The binder covers a broad surface on the ribosomal protein S18 acetylase RimI from Cytophagales, where helices, strands and loops present aromatic side chains among charged and polar ones.

Target: MTIRPATTADAAPLTELATLTMREAFGPPHNPAELVDEYIQSSITQAALETELTDPRSAFFVLELPDGTLVGYAKLRRHKPPRQMADRNAIEIQRIYLLQSQIGQGQGRMLMEYCLDWARRQGFSAVWLGVWERNARAIAFYERLGFRKIGFHYFQFGSERQRDFWLEKTVTDRPG

Starting minibinder, 75 residues: MFEEIYEWLVSIARRTGLFDEEFARKIVEYLRAMSDYLRAQGASEEEVKDFVRKFLLKFLKKLHNMPIIGYQKEN

Folding the sequences together gives this model.
């Protein structure tokens, strides 16, 4: 299997993959009133992905099986960073998803390492992401990859404020 | 309605690790309290269902724009 940049030719299969990852993570069983399908129909469309794929501030990467089937993807975007990183040339990992069949075999680490290496090769000095404070498994995963917490942002959800942690990893050129 | 929402949120928590089951319980308590408040203000059952649906769609949008990595163990 390989990891490669996506192109506009991937828009249709990437739309199918994004739909499947949403359904695996958030769909049945127990999906009341088919909310996930309503969200998918309104927000995960081929037209929306075609727009994102042509945006020069975004970069997509896909995990591809030998037969061409897409089984994971990442979206990085050049976006105004948190103030703590204002003096860095940083890029955000906004999305990273794998089909359940690919979880637990190191493919998430492989996809992340590809994205970090790509960012280094493009001349970025850092990669950052937001992660909800309650997502202990993801935080542990990012910390093992060398990300560190540099701040947080509040968001309101229900009656309580929640924290999105900002995690950051410096990427550096390595000889050879 | 609320029991199904609770079971759904718990299933997400277990599948993804994005949040814990305590958070799922707190969200359902909030939705129930707000639904009771809206009914007391004269809202119809359809208006209450619409509030709940819109809240949960915003929740899904938040989750969609987070990086989600599966349950990785170091190999």
């Amino acid at each position: 299997m390989t990891i490669r940049p996506a192109t506009t030719a991937d828009a249709a299969p990437l739309t199918e993959l994004a739909t499947l990852t949403m359904r695996e993570a958030f769909g049945p069983p127990h999906n009341p009133a088919e909310l996930v399908d309503e969200y998918i129909q309104s927000s995960i469309t081929q037209a929306a992905l075609e727009t994102e794929l042509t945006d020069p501030r975004s970069a997509f990467f896909v995990l591809e099986l030998p037969d061409g089937t897409l089984v994971g993807y990442a979206k990085l975007r050049r976006h105004k960073p948190p103030r703590q990183m204002a003096d860095r040339n940083a890029i955000e990992i906004q999305r990273i998803y794998l089909l359940q069949s690919q979880i637990g075999q190191g493919q998430g680490r492989m996809l992340m390492e590809y994205c970090l290496d790509w960012a280094r090769r493009q001349g970025f000095s850092a990669v950052w992401l937001g992660v909800w404070e309650r997502n202990a498994r993801a935080i542990a995963f990012y910390e093992r990859l060398g990300f560190r917490k540099i701040g947080f942002h509040y968001f309101q959800f229900g009656s309580e404020r929640q924290r999105d942690f900002w995690l950051e990893k410096t990427v550096t050129d390595r000889p050879g | 309605m609320f029991e199904e929402i609770y079971e759904w949120l718990v299933s997400i928590a277990r599948r993804t690790g994005l949040f814990d089951e305590e958070f799922a319980r707190k969200i359902v308590e909030y939705l129930r309290a707000m639904s009771d408040y809206l009914r007391a203000q004269g809202a119809s059952e359809e208006e209450v269902k619409d509030f709940v649906r819109k809240f949960l769609l915003k929740f899904l949008k938040k989750l969609h724009n987070m990086p989600i990595i599966g349950y990785q163990k170091e190999n």

Every structure and effect on binding here is a computed guess, presumably reasonable but never measured.

Each trial mutates the template, the best design so far. Positions refer to the binder, while residues written like F26 are the target's unless marked otherwise.

## Trial 1: positions 12 and 16

Q: How would you characterise I to Q at position 12 with T to R at position 16? The originals touch F26 and A25, respectively.

A: Predicted binding is impaired. Arginine hydrogen-bonds to the E24 and A25 backbone, but binder R15 loses F26 and G27, suggesting that the neighbouring arginines compete.

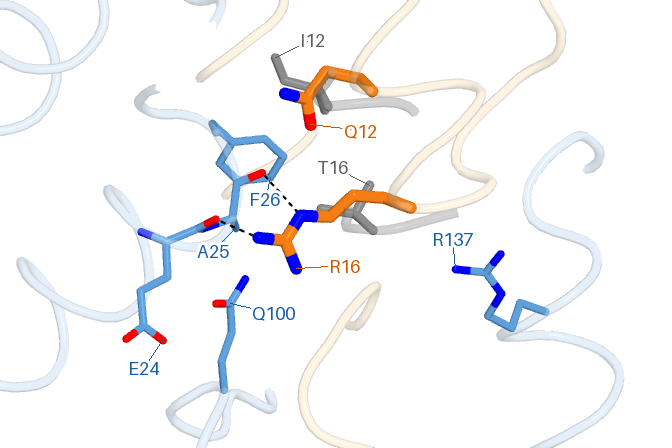
Mutations at positions 12 and 16 near A25 and F26, with old side chains gray, new ones orange and target residues blue. Here and below, any dashes link polar atoms that lie close in one sampled model; the discussion ignores those that don't recur across predictions.

## Trial 2: positions 8 and 15

Q: Would W to Y at position 8 with R to K at position 15 make a stronger or weaker candidate? Tryptophan touches the H30 loop and L35; arginine bonds to the backbone of E24, A25 and G27.

A: Weaker, the prediction suggests. Tyrosine misses L35 and lysine holds only E24, so these conservative replacements may sacrifice reach and hydrogen bonding.

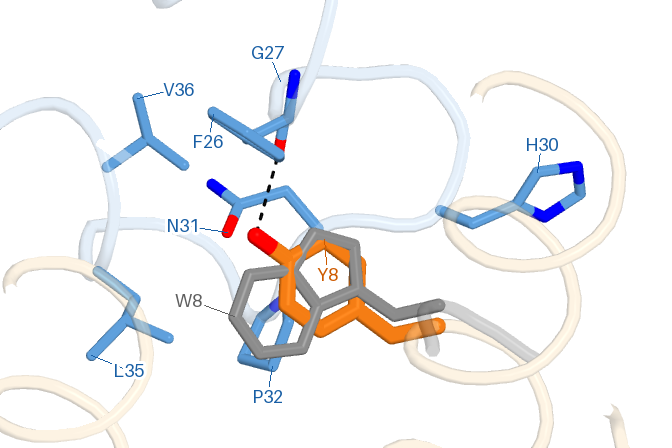
W to Y at position 8, near F26, H30 and L35.

## Trial 3: positions 60, 67 and 72

Q: Do L to E at position 60, P to R at position 67 and Q to F at position 72 make a better binder? Leucine meets F26, L35, V36 and Y39, proline meets Y142, and glutamine grazes I103.

A: No, a worse one is predicted. Phenylalanine gains hydrophobic contacts, but arginine loses Y142 and glutamate loses F26 and Y39. Placing charge in that greasy patch is probably costly.

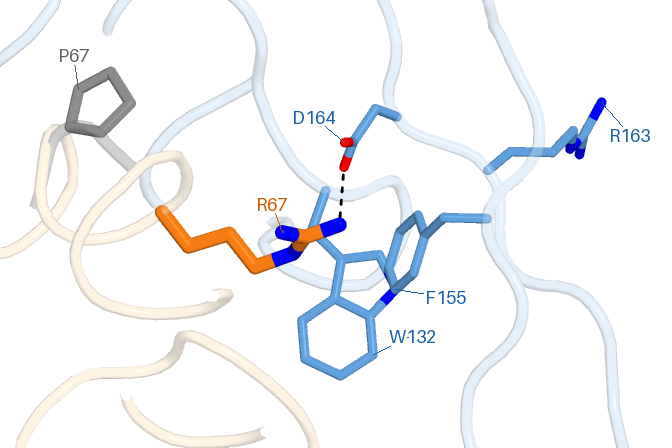
P to R at position 67, near D164, with the old binder overlaid on the new pose.

## Trial 4: positions 66, 69 and 73

Q: How do M to R at position 66, I to L at position 69 and K to E at position 73 look for binding? Methionine touches W132, isoleucine touches I96, M112 and F141, and lysine has no steady partner.

A: Very promising: modelled binding improves greatly, and this becomes the template. The pose shifts. Arginine lies against F155 and forms a salt bridge with D164, leucine meets I96, L98 and G108, and glutamate bonds to the G104 backbone while touching G108 and F141. The new polar anchors plausibly help, though no mutation can claim sole credit.

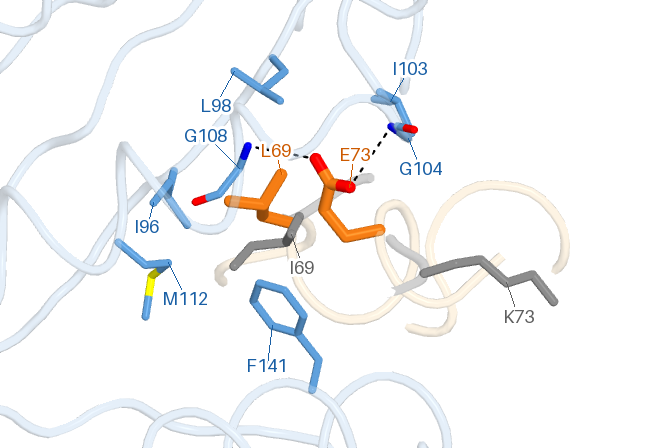
Mutations at positions 69 and 73, near I96, G104 and F141.

## Trial 5: positions 23 and 65

Q: How would you characterise F to E at position 23 with N to D at position 65? Phenylalanine rests against F157 and E160 through Q162; asparagine bonds to Q94 and R95.

A: Computed binding is impaired. Salt bridges form with R134 and R95, but glutamate leaves F157 and sits near E160, which probably repels it.

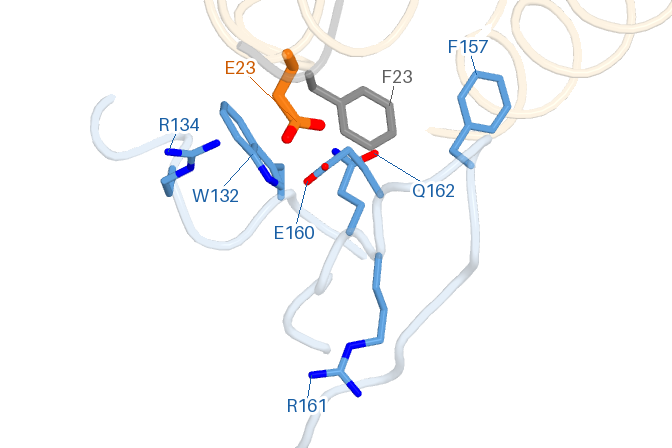
F to E at position 23, near R134, F157 and E160.

## Trial 6: positions 23 and 70

Q: Would F to L at position 23 with G to I at position 70 be stronger or weaker? The ring touches F157, and glycine's backbone bonds to Y142.

A: Weaker, as modelled. Leucine loses F157 and isoleucine finds no lasting contact; either loss could matter.

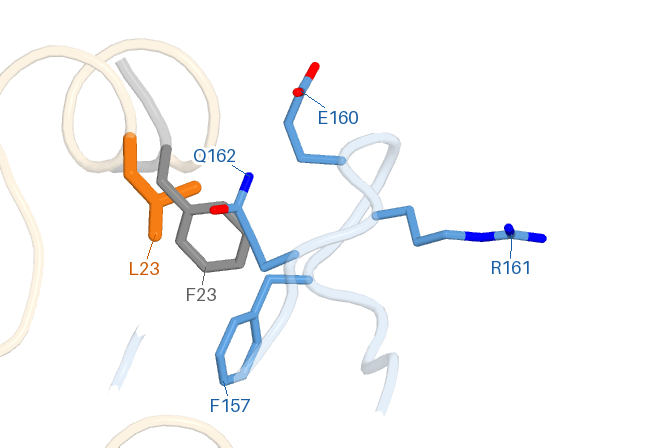
F to L at position 23, near F157 and Q162.

## Trial 7: positions 12, 16 and 22

Q: Do I to F at position 12, T to V at position 16 and E to K at position 22 improve the binder? Isoleucine touches F26, threonine A25, and glutamate nothing consistently.

A: No, it is predicted to be far worse. Phenylalanine keeps F26 while binder R15 and L18 lose it, and valine only skims A25. The larger ring may crowd its neighbours.

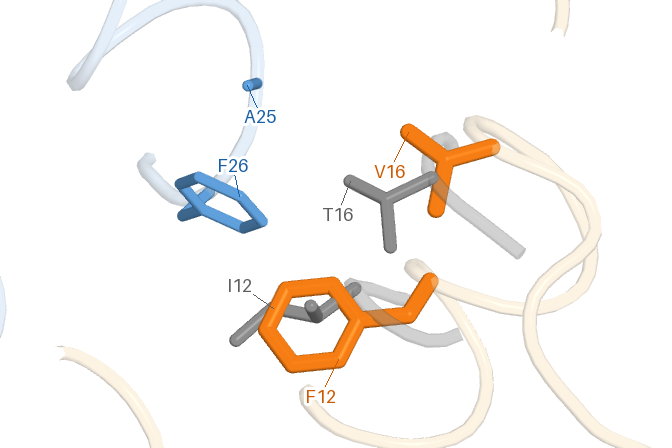
Mutations at positions 12 and 16, beside A25 and F26.

## Trial 8: positions 23, 63 and 71

Q: How do F to L at position 23, L to M at position 63 and Y to F at position 71 look? The originals contact F157, F26 and R137, respectively.

A: Poor; predicted binding deteriorates. Methionine adds F157, but position 23 loses it and position 71 stops hydrogen-bonding to R137, losses that apparently outweigh the gain.

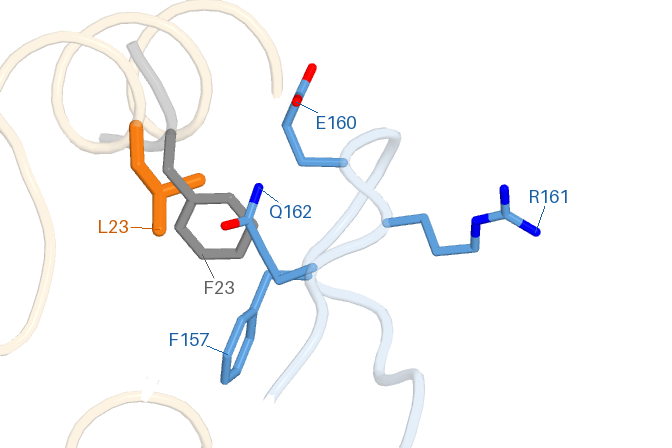
F to L at position 23, beside F157 and E160.

## Trial 9: positions 66, 71 and 73

Q: How would you characterise R to M at position 66, Y to F at position 71 and E to R at position 73? The originals bond to D164, R137 and G104, respectively.

A: Expected binding is impaired. Methionine returns to W132 and the others make only glancing contact. Losing those polar bonds is the likely cost.

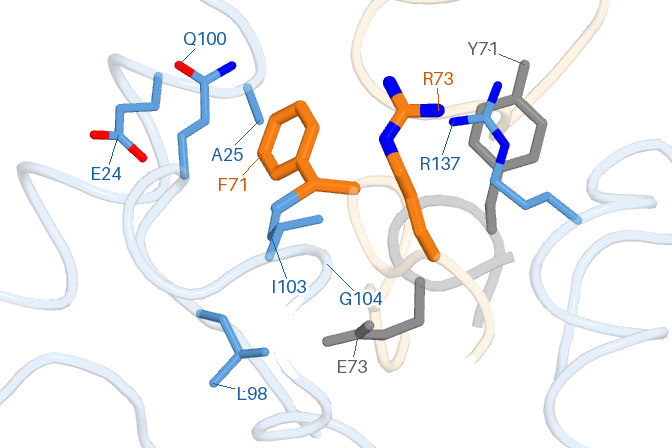
Mutations at positions 71 and 73, near L98, G104 and R137.

## Trial 10: positions 66 and 75

Q: Would R to N at position 66 with N to F at position 75 be stronger or weaker? Arginine holds F155 and D164; the terminal asparagine brushes R137.

A: Weaker, by prediction. Phenylalanine reaches R109, R144 and L145, but that seemingly cannot replace the lost D164 salt bridge.

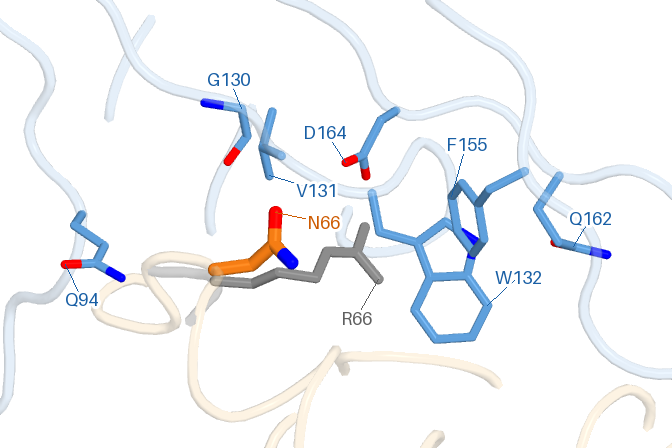
R to N at position 66, near F155 and D164.

## Trial 11: positions 20, 61 and 65

Q: Do D to Q at position 20, K to E at position 61 and N to T at position 65 make a better binder? Aspartate pairs with R134, lysine touches Y39, and asparagine bonds to Q94 and R95.

A: No, a far worse one is predicted. The Y39 contact survives, but the salt bridge and asparagine's hydrogen bonds vanish, probably loosening separate regions at once.

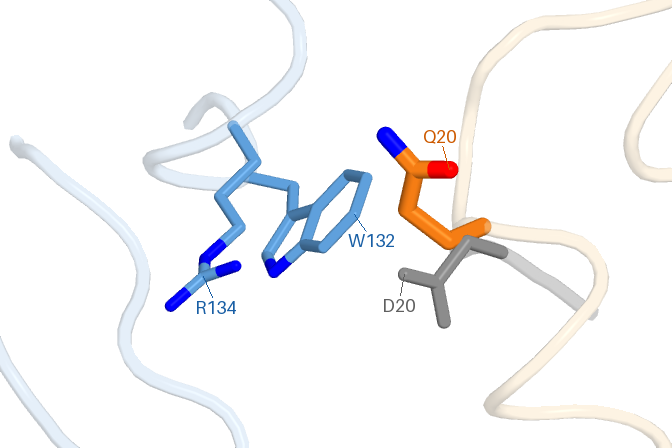
D to Q at position 20, beside W132 and R134.

## Trial 12: positions 30 and 56

Q: How do Y to F at position 30 and L to M at position 56 look? Tyrosine lies against G158 and S159, leucine against L35.

A: Unremarkable, with computed binding about unchanged, so the template stays. Both replacements keep those contacts, suggesting that this hydroxyl is dispensable.

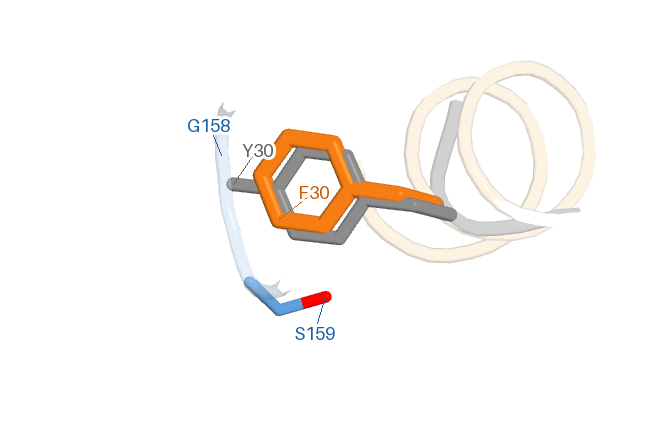
Y to F at position 30, beside G158 and S159.

## Trial 13: positions 8 and 71

Q: How would you characterise W to S at position 8 with Y to E at position 71? Tryptophan contacts F26, P28, L35 and V36; tyrosine contacts N135 and R137.

A: Modelled binding is impaired. Glutamate pairs with R137, but serine scarcely reaches the target. The salt bridge probably cannot repay the lost aromatic packing.

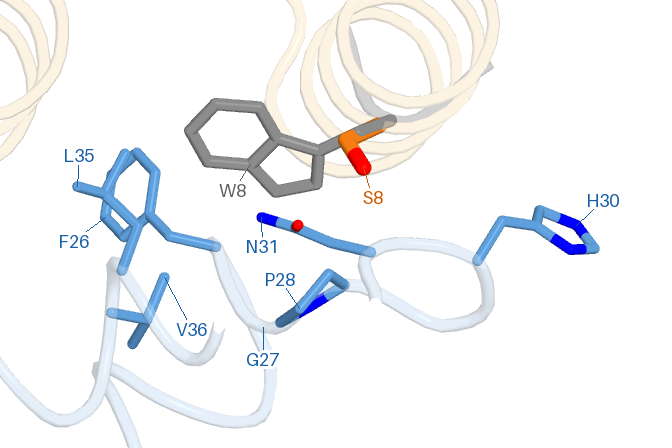
W to S at position 8, near P28, L35 and V36.

## Trial 14: positions 57, 64 and 73

Q: Would L to R at position 57, H to D at position 64 and E to P at position 73 be stronger or weaker? Leucine touches L35, E38 and Y39, histidine nestles among M22, Y39, I44, R95 and Y97, and glutamate holds G104.

A: Weaker, the prediction suggests. Arginine bonds to S42 and aspartate pairs with R95, but both cover less hydrophobic surface, and proline disengages. Those losses probably dominate.

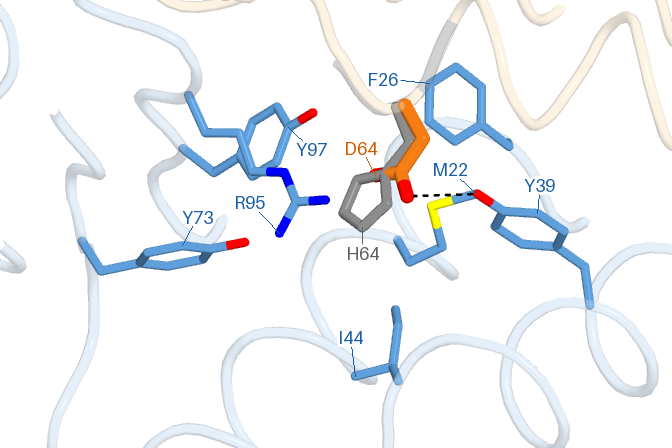
H to D at position 64, near Y39, I44 and R95.

## Trial 15: positions 20 and 26

Q: Do D to T at position 20 and K to Q at position 26 improve the binder? Aspartate touches W132 and pairs with R134; lysine touches E160.

A: No, it is predicted to be worse. W132 and E160 stay in contact, but the R134 salt bridge goes, again suggesting that position 20 needs its charge.

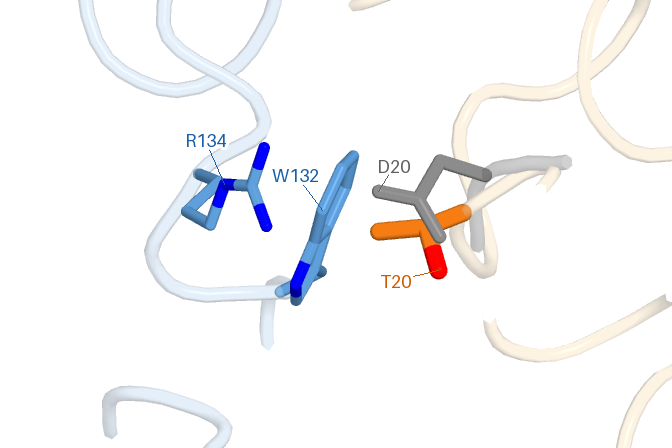
D to T at position 20, beside W132 and R134.

## Trial 16: positions 61 and 62

Q: How do K to M at position 61 and K to Y at position 62 look? The first lysine touches Y39; the second touches F155 and F157 and bonds to the Q156 backbone.

A: Promising: predicted binding improves, and both mutations enter the template. Methionine keeps Y39, while tyrosine keeps F155 and F157 and hydrogen-bonds to Q162 and D164. A ring with a polar tip seems suited here, though methionine may contribute too.

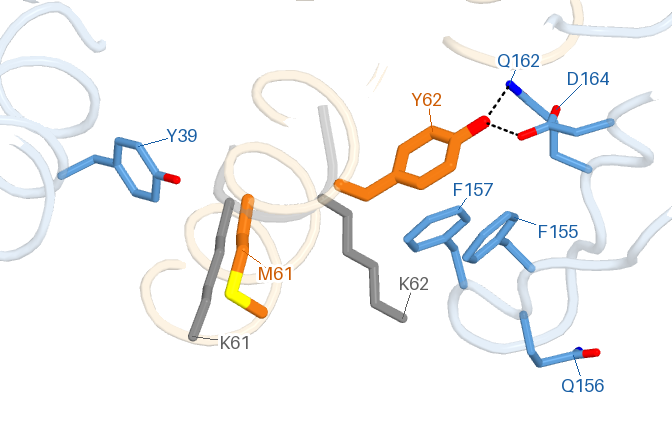
Mutations at positions 61 and 62, near Y39, F155 and D164.

## Trial 17: positions 23 and 62

Q: How would you characterise F to L at position 23 with Y to F at position 62? Both originals touch F157, and tyrosine also bonds to Q162 and D164.

A: Computed binding is impaired. Position 62 keeps its packing without the hydrogen bonds, and leucine retains only Q162. Either mutation could be responsible.

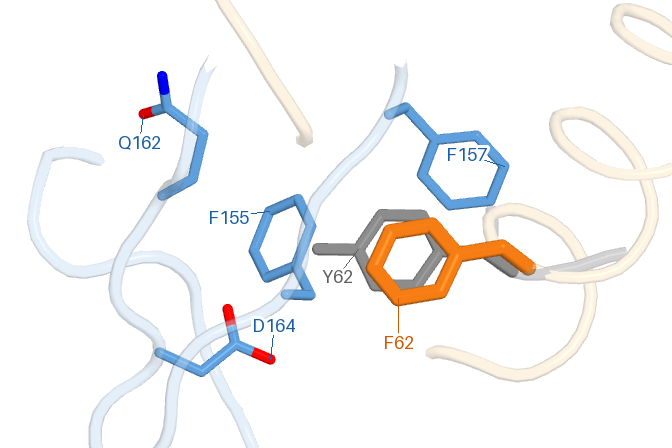
Y to F at position 62, near Q162 and D164.

## Trial 18: positions 18, 19 and 73

Q: Would L to F at position 18, F to W at position 19 and E to N at position 73 be stronger or weaker? Leucine contacts F26 and Q162, phenylalanine grazes W132, and glutamate holds G104, G108 and F141.

A: Weaker, as modelled. The larger side chains keep the same partners, while asparagine loses glutamate's grip, making position 73 the likeliest cause.

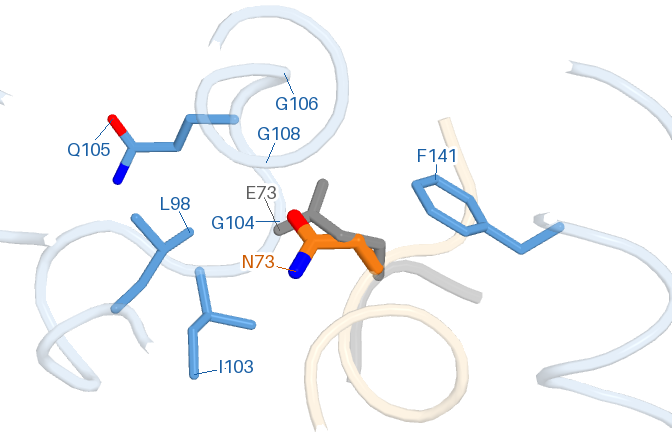
E to N at position 73, near G104, G108 and F141.

## What the target wants

The best design is that of trial 16, predicted to bind far better than the start. It carries binder residues M61, Y62, R66, L69 and E73.

Final sequence: MFEEIYEWLVSIARRTGLFDEEFARKIVEYLRAMSDYLRAQGASEEEVKDFVRKFLLKFLMYLHNRPILGYQEEN

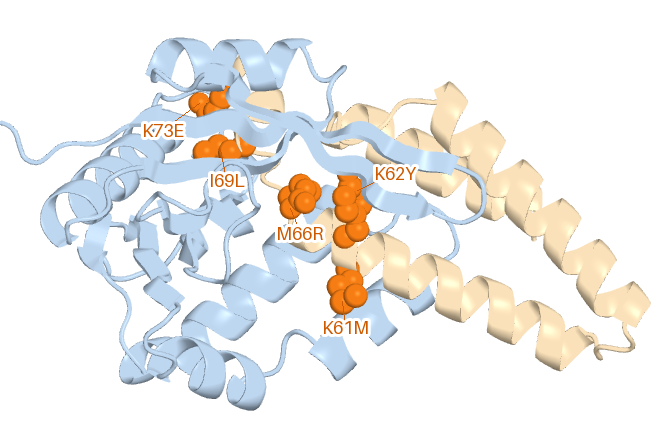
The final complex, with the target pale blue, the binder pale orange and side chains that differ from the start as orange spheres.

The predictions favour polar anchors matched to their partners: aspartate at position 20 for R134, asparagine at 65 for Q94 and R95, arginine at 66 for D164, and glutamate at 73 for the G104 backbone. They also favour rings: tryptophan at 8 against L35 and V36, phenylalanine at 23 against F157, histidine at 64 beside Y39 and Y97, and tyrosines at 62 and 71 near F155 and R137. Leucines at 57, 60 and 69 cover hydrophobic patches, while positions 30 and 56 tolerate conservative change.

Because the mutations come in groups, these individual preferences remain inferences. On that evidence, avoid shrinking the rings, neutralising the charged anchors, crowding A25 and F26, or trading hydrophobic packing for a new salt bridge.